Client: The target is the ADP-ribose pyrophosphatase YjhB, a NUDIX family protein from Methylovirgula.

Target sequence: MPIYFRHIAERLRLRVLSLLRPPRLGVRCLLIAENAGPPQVLLVRHTYIEGWYMPGGGVDPGESALEAAARELREETGFETIEPPKLYGFYFKRGSRDHVALYIVRAFRSAGPRAPDFEIAEMRFFPHDALPDGTSPATRARIAEIFAEAPPVDTW

Starting binder: GRPRILSEEQIEEIEEIIRENSPESYKKLEKIADKVIDNPDFTIEEKAQVLKVIIKIAEEAMEEEDR

Structure prediction before any mutation:
């Protein structure tokens, strides 16, 4: 049975219009591994956008931000939280309608092999003071603030 | 120049997904769009720019199929 892509462009155009919808809530997770040496943080690179980011995504209908944080972490990285993620901060992204809840995760374990996922090109731990080139500005700023114990800011 | 949101490699990956022209490739493309929309590191303008590039690639592929 032929499956035509001629309707996909129209569906994507509807998504562009959705950018005008009411505010979105997203989550980001900062996994901190405290081994010998400097603490390390987990970042991901996606197959379809440039840069390194914390794991995360949108909050779905019917779930809390905490639940979304754990779900996105498991989906993108295969890590499960052993203890609930700890809410660190809540931020507004200027130039958008988005707000972001940032969670810190210090107690986690691998849930076994990650299911095949075309969305994540790479995940890796980095020393918090030696993040890779291409780390998003917000990711870099938040990590620096957390490890310096700086006062919280309210923008992402 | 202006920082790119999509690399040439990423554009090629999107082109390949569109060329597959299958129910699975449609699901992948829509999930990519949703992840862009839900990415809090981007402004509305940046999200729209990425989505419009993807739409242009899809429309060009449709024109080639129609020949």
């Amino acid at each position: 049975m032929p499956i035509y892509f001629r309707h996909i462009a129209e569906r994507l155009r509807l998504r562009v219009l959705s950018l005008l919808r009411p505010p979105r809530l997203g989550v980001r997770c900062l996994l901190i591994a405290e081994n010998a040496g400097p603490p390390q943080v987990l970042l991901v690179r996606h197959t379809y956008i440039e840069g390194w980011y914390m794991p995360g995504g949108g909050v779905d209908p019917g779930e809390s931000a905490l639940e979304a944080a754990a779900r996105e972490l498991r989906e993108e990285t295969g890590f499960e939280t052993i203890e609930p993620p700890k809410l660190y901060g809540f931020y507004f992204k200027r130039g958008s309608r988005d707000h972001v809840a940032l969670y810190i995760v210090r107690a986690f374990r691998s849930a076994g092999p990650r299911a095949p996922d075309f969305e994540i090109a790479e995940m890796r731990f980095f020393p918090h003071d030696a993040l890779p080139d291409g780390t998003s500005p917000a990711t870099r700023a938040r990590i620096a603030e957390i490890f310096a114990e700086a006062p919280p800011v309210d923008t992402w | 120049g202006r920082p790119r949101i999509l690399s040439e490699e990423q554009i090629e990956e999107i082109e390949e997904i569109i060329r597959e022209n299958s129910p699975e490739s449609y699901k992948k493309l829509e999930k990519i769009a949703d992840k862009v929309i839900d990415n809090p590191d981007f402004t509305i303008e940046e999200k729209a720019q990425v989505l419009k590039v993807i739409i242009k690639i899809a429309e060009e592929a449709m024109e080639e199929e129609d020949r």

Consultant: Every structure and binding outcome here comes from computation rather than experiment.

Client: Is binding enhanced by I32K+A58I, in helices 2 and 3?

Consultant: No, it is predicted to fall sharply against the parent, meaning the best design so far. The mutant has no reliable pose. Binder Ile32 lies against the target's Tyr48 and Phe118, where a charge may be unwelcome, while binder Ala58 only grazes target Ile8 and Ala9. Either substitution could be responsible.

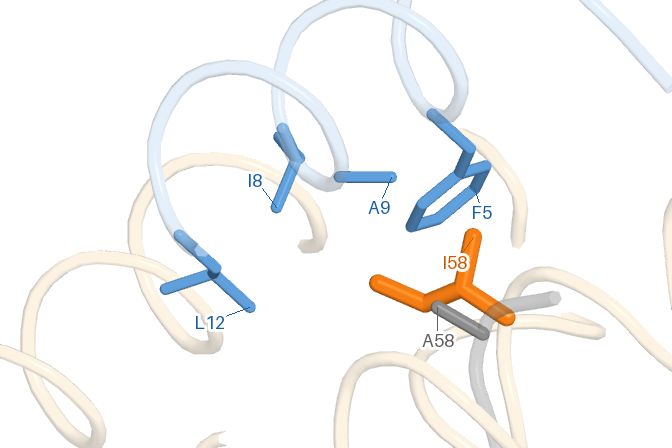
A58I near target Ile8 and Ala9, with the old side chain gray, the new one orange and target residues blue. Each close-up shows one of several predicted models, with close polar atoms joined by dashes; the text follows the consensus of the predictions, so the two can differ.

Client: Does Y26A+K28M+F42Q leave binding intact?

Consultant: Yes, predicted binding is essentially untouched, so the parent stays. In binder helix 2, Ala26 keeps target Phe5 but loses Ile8, and Met28 meets target Phe118 as the lysine does. In the loop after that helix, Gln42 keeps target Ile49 but loses Tyr53. The lost contacts seem dispensable here, unless the effects cancel.

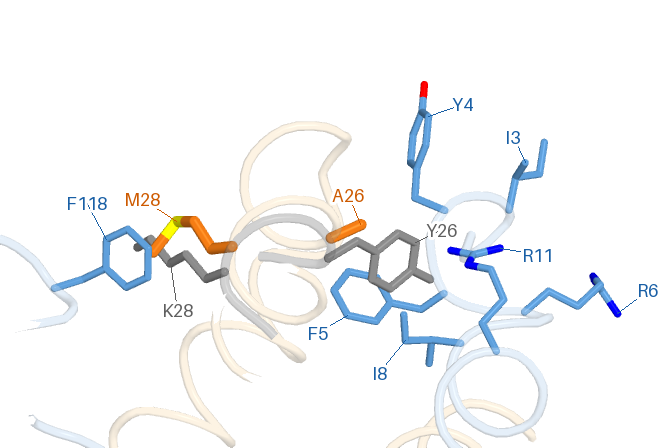
Y26A and K28M with target Phe5, Ile8 and Phe118.

Client: Were the binder to carry F42M+I44Y+I55Y, how would it fare?

Consultant: Likely worse than the parent, with no dependable placement. Binder Phe42 normally rests on target Ile49 and Tyr53. In helix 3, Ile44 meets target Leu19 and Ser96, and Ile55 meets Leu12 and Arg13. Tyrosines may be too bulky there, but the cause is unresolved.

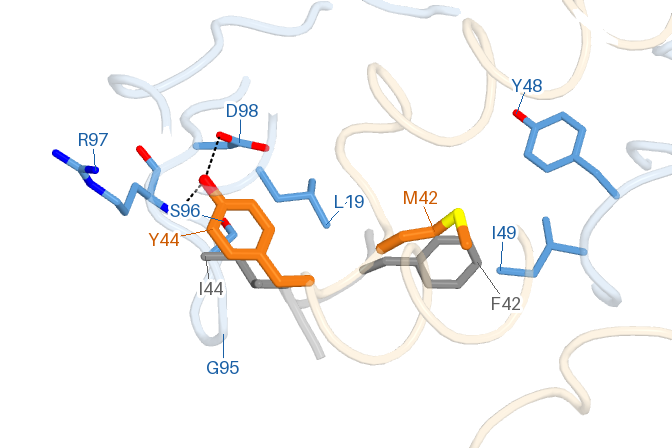
I44Y and F42M with target Leu19, Ile49 and Ser96.

Client: Does I32V+D41R strengthen binding?

Consultant: No, the prediction is far weaker, and the pose is uncertain. The parent's loop residue Asp41 forms a salt bridge with target Arg28 and hydrogen bonds with Ser136 and Trp156. Reversing its charge would plausibly repel that arginine, although the smaller binder Val32 might also cover target Tyr48 and Phe118 less well.

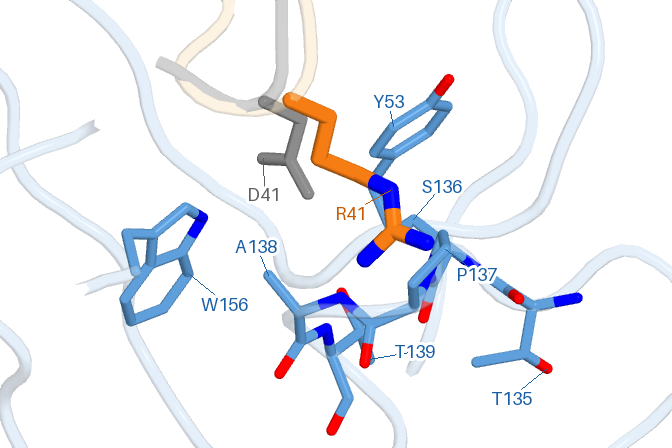
D41R, laid onto the parent's pose, near target Tyr53, Ser136 and Trp156.

Client: Does binding survive L6K+E30M+P40V?

Consultant: Yes, it is predicted to improve, making this the parent. In the binder's opening loop, Lys6 forms a salt bridge with target Glu50, which leucine hardly reaches. In helix 2, Met30 trades salt bridges with target Arg11 and Arg15 for contact with Leu12 and Arg15. Loop residue Val40 keeps proline's contacts with target Arg28 and Val100, adding Gly26, Asp98 and Trp156. Fuller nonpolar packing may help, but the credit is shared.

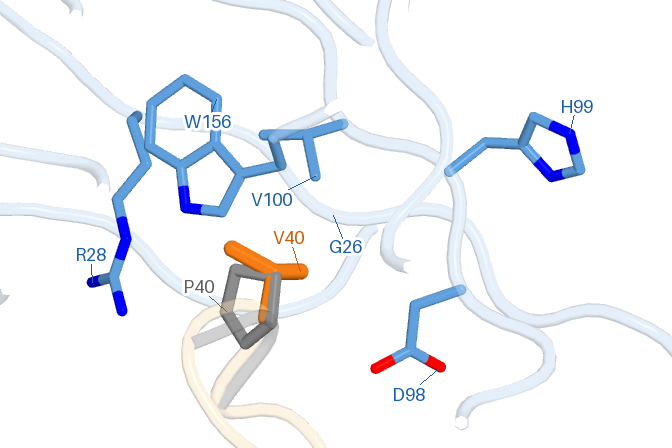
P40V among target Gly26, Arg28, Val100 and Trp156.

Client: How would E13F+K31R+K35R compare with that parent?

Consultant: Likely better, and all three carry forward. In binder helix 1, Phe13 keeps target Thr47 and adds Phe118. In helix 2, Arg31 retains the salt bridge to target Glu119 but loses the one to Glu75. Binder Arg35 preserves lysine's links to target Glu72, Glu76, Glu119 and the Gly56 backbone, and adds Tyr48. Arginine's broad, flat tip may suit an acidic patch beside a ring.

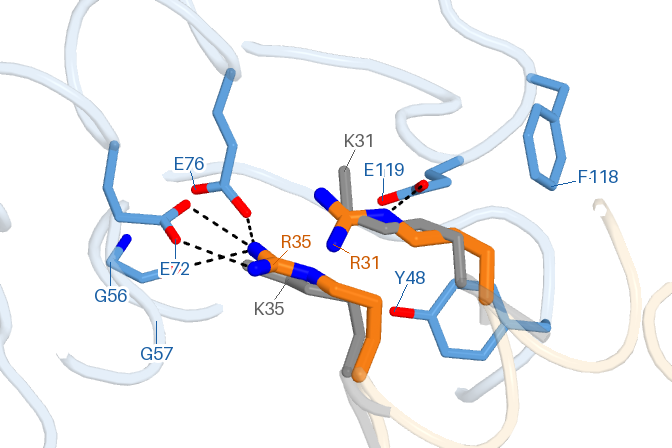
K35R and K31R with target Tyr48, Glu72, Glu76 and Glu119.

Client: Is binding enhanced by P23W+I37Q+V40F?

Consultant: No, the model has it diminished. In binder helix 2, Trp23 touches target Tyr4 just as proline does, while Gln37 gains a hydrogen bond to target Ser18 but loses Arg15 and Arg24. Binder Phe40 reaches toward target Gly57 and Gly58, leaving Arg28 and Trp156. The ring may be too large for valine's niche.

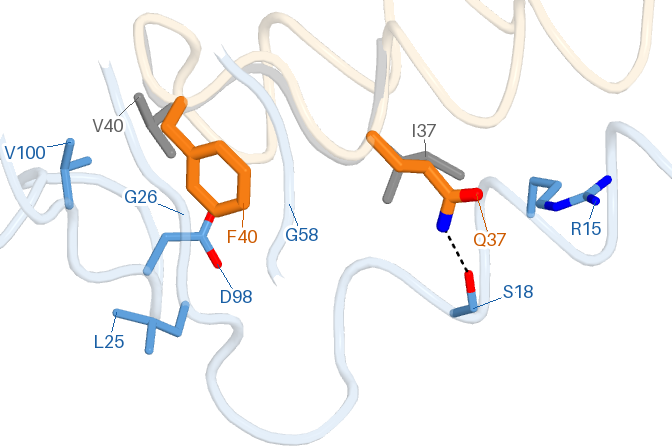
V40F and I37Q with target Ser18, Gly26, Gly58 and Val100.

Client: Does Y26D+R35Q+V36M, all in helix 2, preserve binding?

Consultant: No, predicted binding is badly impaired, and no convincing complex emerges. Binder Gln35 cannot form arginine's salt bridges with the target's glutamates. Asp26 also brings charge to a position near target Tyr4 and Ile8, and Met36 lengthens a side chain that meets target Tyr48. Any could contribute.

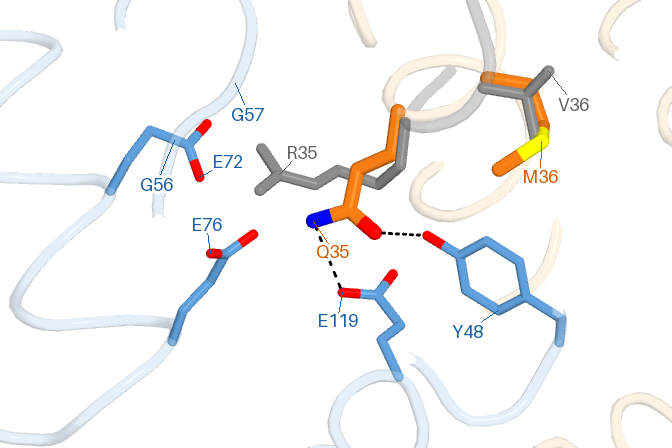
R35Q and V36M with target Tyr48, Glu72, Glu76 and Glu119.

Client: Were the binder to carry Y26A+K28R, how would it do?

Consultant: Likely better, so it becomes the parent. Binder Ala26 meets target Tyr4 and Phe5, where tyrosine meets Tyr4, Ile8 and Arg11, and binder Arg28 stays on target Phe118. Binder Asn21 gains a hydrogen bond to the target's Tyr4 backbone. Perhaps alanine lets the target's N-terminus settle closer, though the earlier mutant containing Y26A shows no net gain.

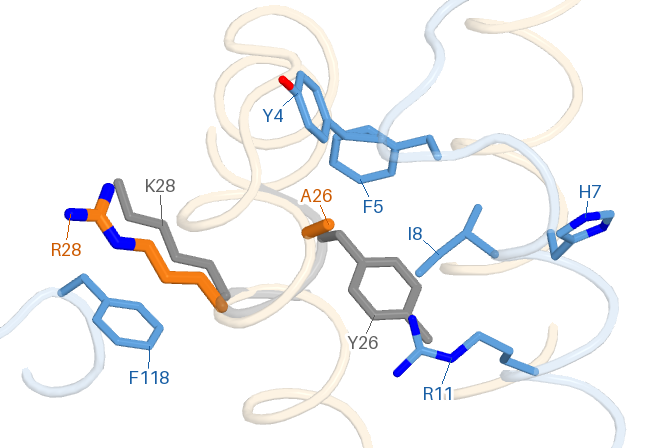
Y26A and K28R with target Tyr4, Phe5 and Phe118.

Client: Does S22T+A58V improve binding?

Consultant: Yes, it is predicted to, and both are kept. In binder helix 3, Val58 makes firm contact with target Ile8, which alanine only brushes, plausibly filling a small gap. Loop residue Thr22, like serine, scarcely reaches target Tyr4 and Phe5, so its contacts explain little. Binder Ile17 also picks up target Phe5.

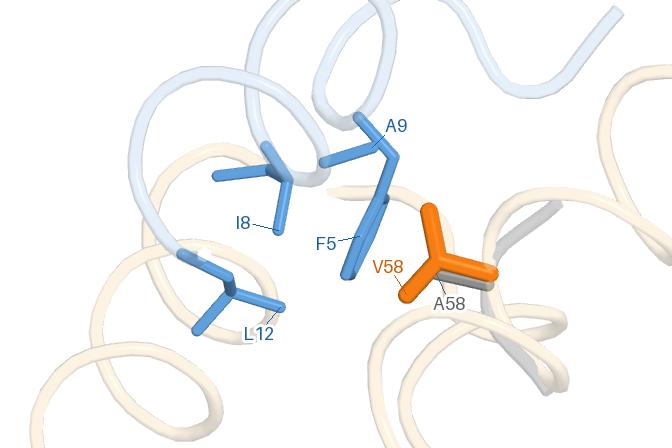
A58V beside target Phe5, Ile8, Ala9 and Leu12.

Client: Does I32F+D41E+K47I leave binding intact?

Consultant: No, a large loss is predicted, with no trustworthy pose. Binder Glu41 keeps its charge, but its extra length may upset aspartate's bonds to target Arg28, Ser136 and Trp156. In helix 3, Ile47 cannot replace lysine's salt bridge to target Asp98, and in helix 2, Phe32 may crowd target Tyr48 and Phe118.

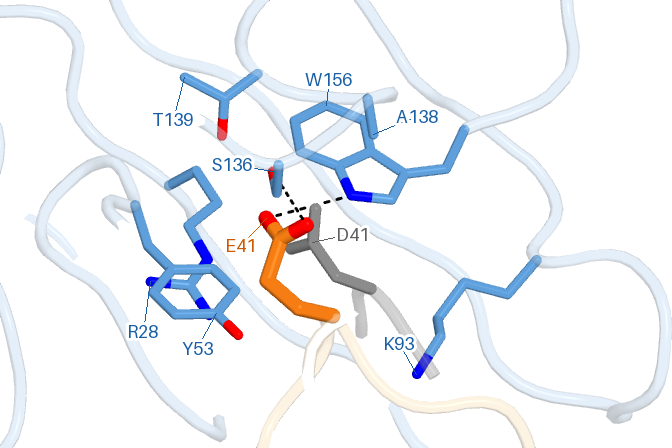
D41E among target Arg28, Tyr53, Ser136 and Trp156.

Client: How would the binder fare with F13E+T22S+R35N?

Consultant: Likely far worse than the parent. Neither binder Glu13 nor Asn35 holds a stable contact, so phenylalanine's packing on target Thr47 and Phe118 goes, along with arginine's salt bridges. Binder Ser22 remains marginal. Positions 13 and 22 merely revert to their starting residues, which makes losing the charge at 35 my main suspect.

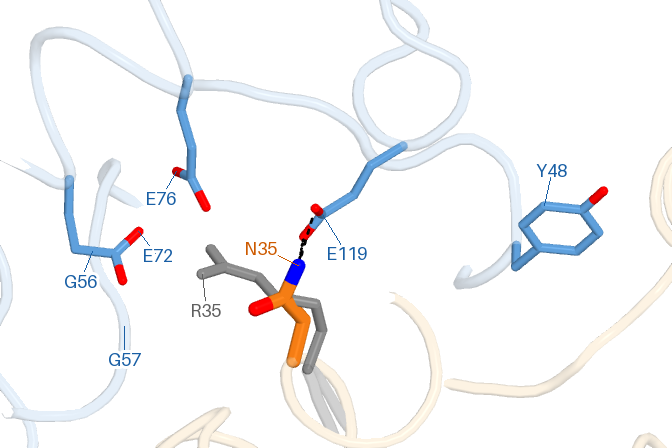
R35N with target Tyr48, Glu72, Glu76 and Glu119.

Client: Is binding enhanced by I5V+A26L+M62D?

Consultant: No, it is expected to weaken. Val5, in the binder's opening loop, gains target Ile49, and binder Leu26 swaps target Phe5 for Ile8. In helix 3, Asp62 keeps only Phe5 of methionine's target partners, losing Met1, Pro2 and Arg6. A short, charged side chain probably suits that largely nonpolar tip poorly.

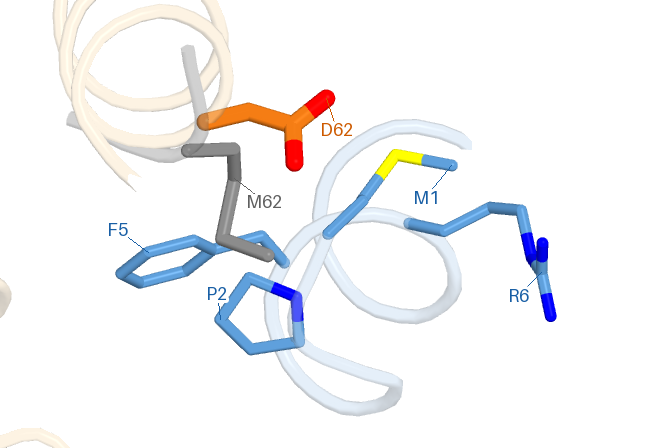
M62D with target Met1, Pro2, Phe5 and Arg6.

Client: Does binding hold up with N39F+I44L+L51P?

Consultant: No, the computed loss is large. Binder loop residue Phe39 touches target His46, Ile49 and Tyr53 but sacrifices asparagine's hydrogen bond to target Arg28. Binder Leu44 reproduces isoleucine's contacts, including the backbone bond to target Gly95. Binder Pro51 keeps target Val16, loses Arg15 and may distort helix 3.

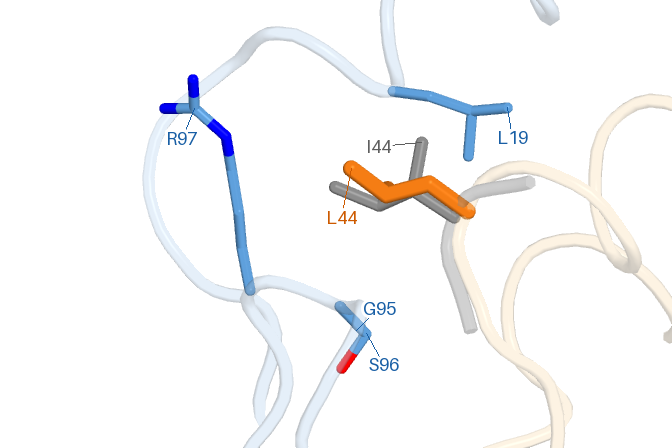
I44L with target Leu19, Gly95 and Ser96.

Client: Were helix 2 to carry D34W+I37E, how would the binder compare?

Consultant: Likely far worse. Binder Trp34 gives up aspartate's salt bridge to target Arg15 and merely skims Asp60. Binder Glu37 gains salt bridges with target Arg15 and Arg24, yet puts a charge against Leu19. The new ion pairs may not repay the lost bridge and the cost of shedding water.

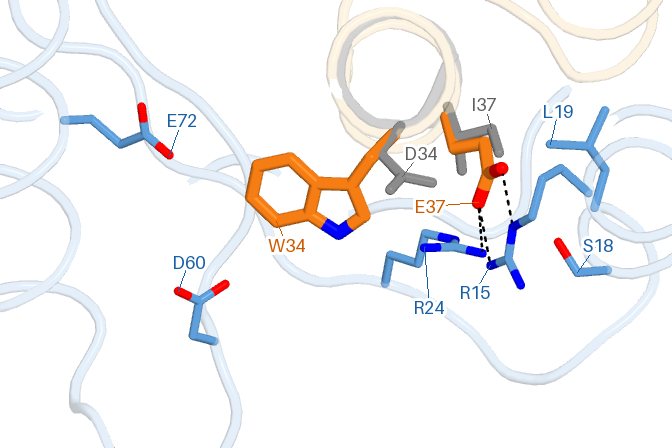
I37E and D34W with target Arg15, Leu19, Arg24 and Asp60.

Client: Does F13Y+V40I+V58I enhance binding?

Consultant: No, predicted binding drops steeply, and the placement is unreliable. Each binder side chain grows slightly: position 13 beside target Phe118, 40 beside Val100 and Trp156, and 58 beside Ile8. These sites may have little spare room. Both mutants containing Ile58 fare badly, but neither isolates it.

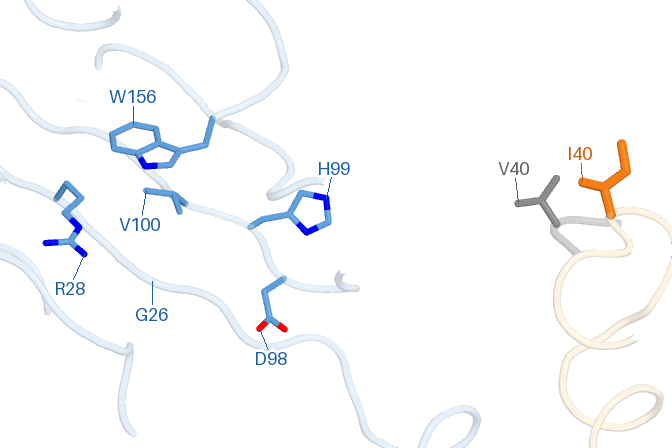
V40I among target Gly26, Arg28, Val100 and Trp156.

Client: Does T43S+M62V leave binding intact?

Consultant: No, it is predicted to impair it. Binder loop residue Ser43 touches target Gly95 as threonine does. Binder Val62 keeps target Met1 and Pro2 but loses Phe5 and Arg6. Together with the aspartate mutant, this suggests that methionine's reach matters there.

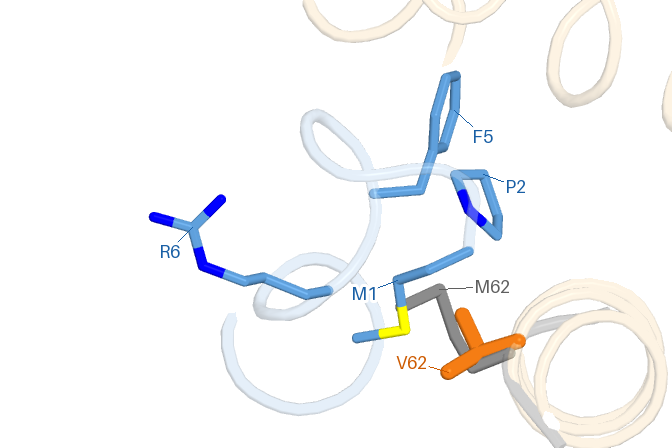
M62V with target Met1, Pro2, Phe5 and Arg6.

Client: How would R35Y+I37L+N39L fare against the parent?

Consultant: Likely far worse. Binder Tyr35 hydrogen bonds to target His46 and Glu76 but forms no salt bridges. Binder Leu37 loses target Arg24, and Leu39 exchanges the hydrogen bond to target Arg28 for contact with Ile49. Again, a neutral residue at 35 accompanies a large predicted loss, though never as the sole substitution.

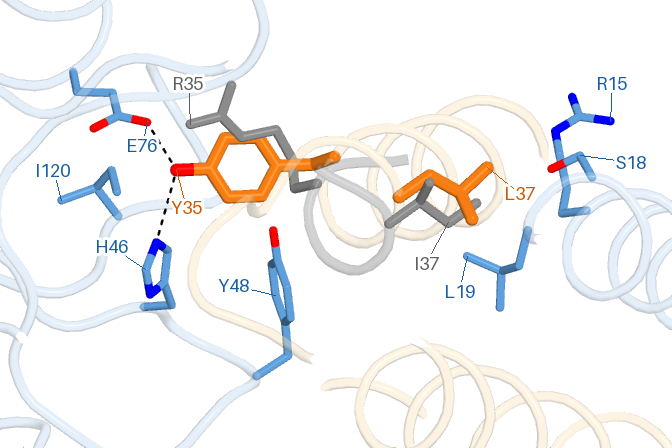
R35Y and I37L with target Leu19, His46, Tyr48 and Glu76.

Client: Is binding enhanced by A26I+M30E+F42Q?

Consultant: No, it is modelled as greatly diminished. Binder Ile26 swaps target Phe5 for Ile8, and binder Ile17 and Ile18 lose their hold on the target's N-terminus, as in the Leu26 mutant. Binder Glu30 regains salt bridges with target Arg11 and Arg15 but loses Leu12. Binder Gln42 only skirts target Ile49 and Tyr53, though an earlier mutant tolerates it.

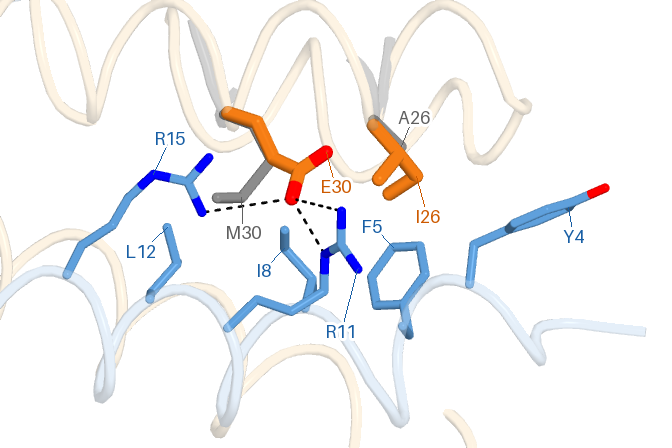
M30E and A26I with target Tyr4, Ile8, Arg11, Leu12 and Arg15.

Client: Which design is best overall?

Consultant: The one carrying L6K+E13F+S22T+Y26A+K28R+E30M+K31R+K35R+P40V+A58V. It is predicted to bind far better than the start, with a confidently modelled interface.

Final binder: GRPRIKSEEQIEFIEEIIRENTPESAKRLMRIADRVIDNVDFTIEEKAQVLKVIIKIVEEAMEEEDR

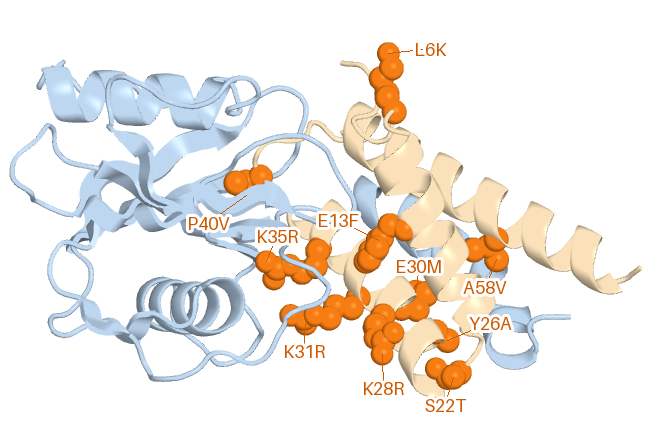
The final complex, with the target pale blue, the binder pale orange and side chains that differ from the start as orange spheres.

Client: What does this target want from a binder?

Consultant: The predictions favor precise polar anchors with closely fitted nonpolar packing, though these mutants cannot separate individual substitutions. The binder's anchors are Arg35 and Arg31 at the target's glutamates, Asp41 and Asn39 at target Arg28, Asp34 at target Arg15, and Lys47 at target Asp98.

For packing, they favor binder Phe13 and Ile32 by target Phe118, Ile37 and Ile44 by Leu19, and Val40 by Val100 and Trp156. Along the target's N-terminal helix, they favor a small Ala26, a modest Val58 and long, flexible methionines at binder positions 30 and 62.

They disfavor neutral residues at 35, altered charge or length at 41, polar residues at 37, shorter ones at 62, proline within helix 3, and anything larger than valine at 40 or 58.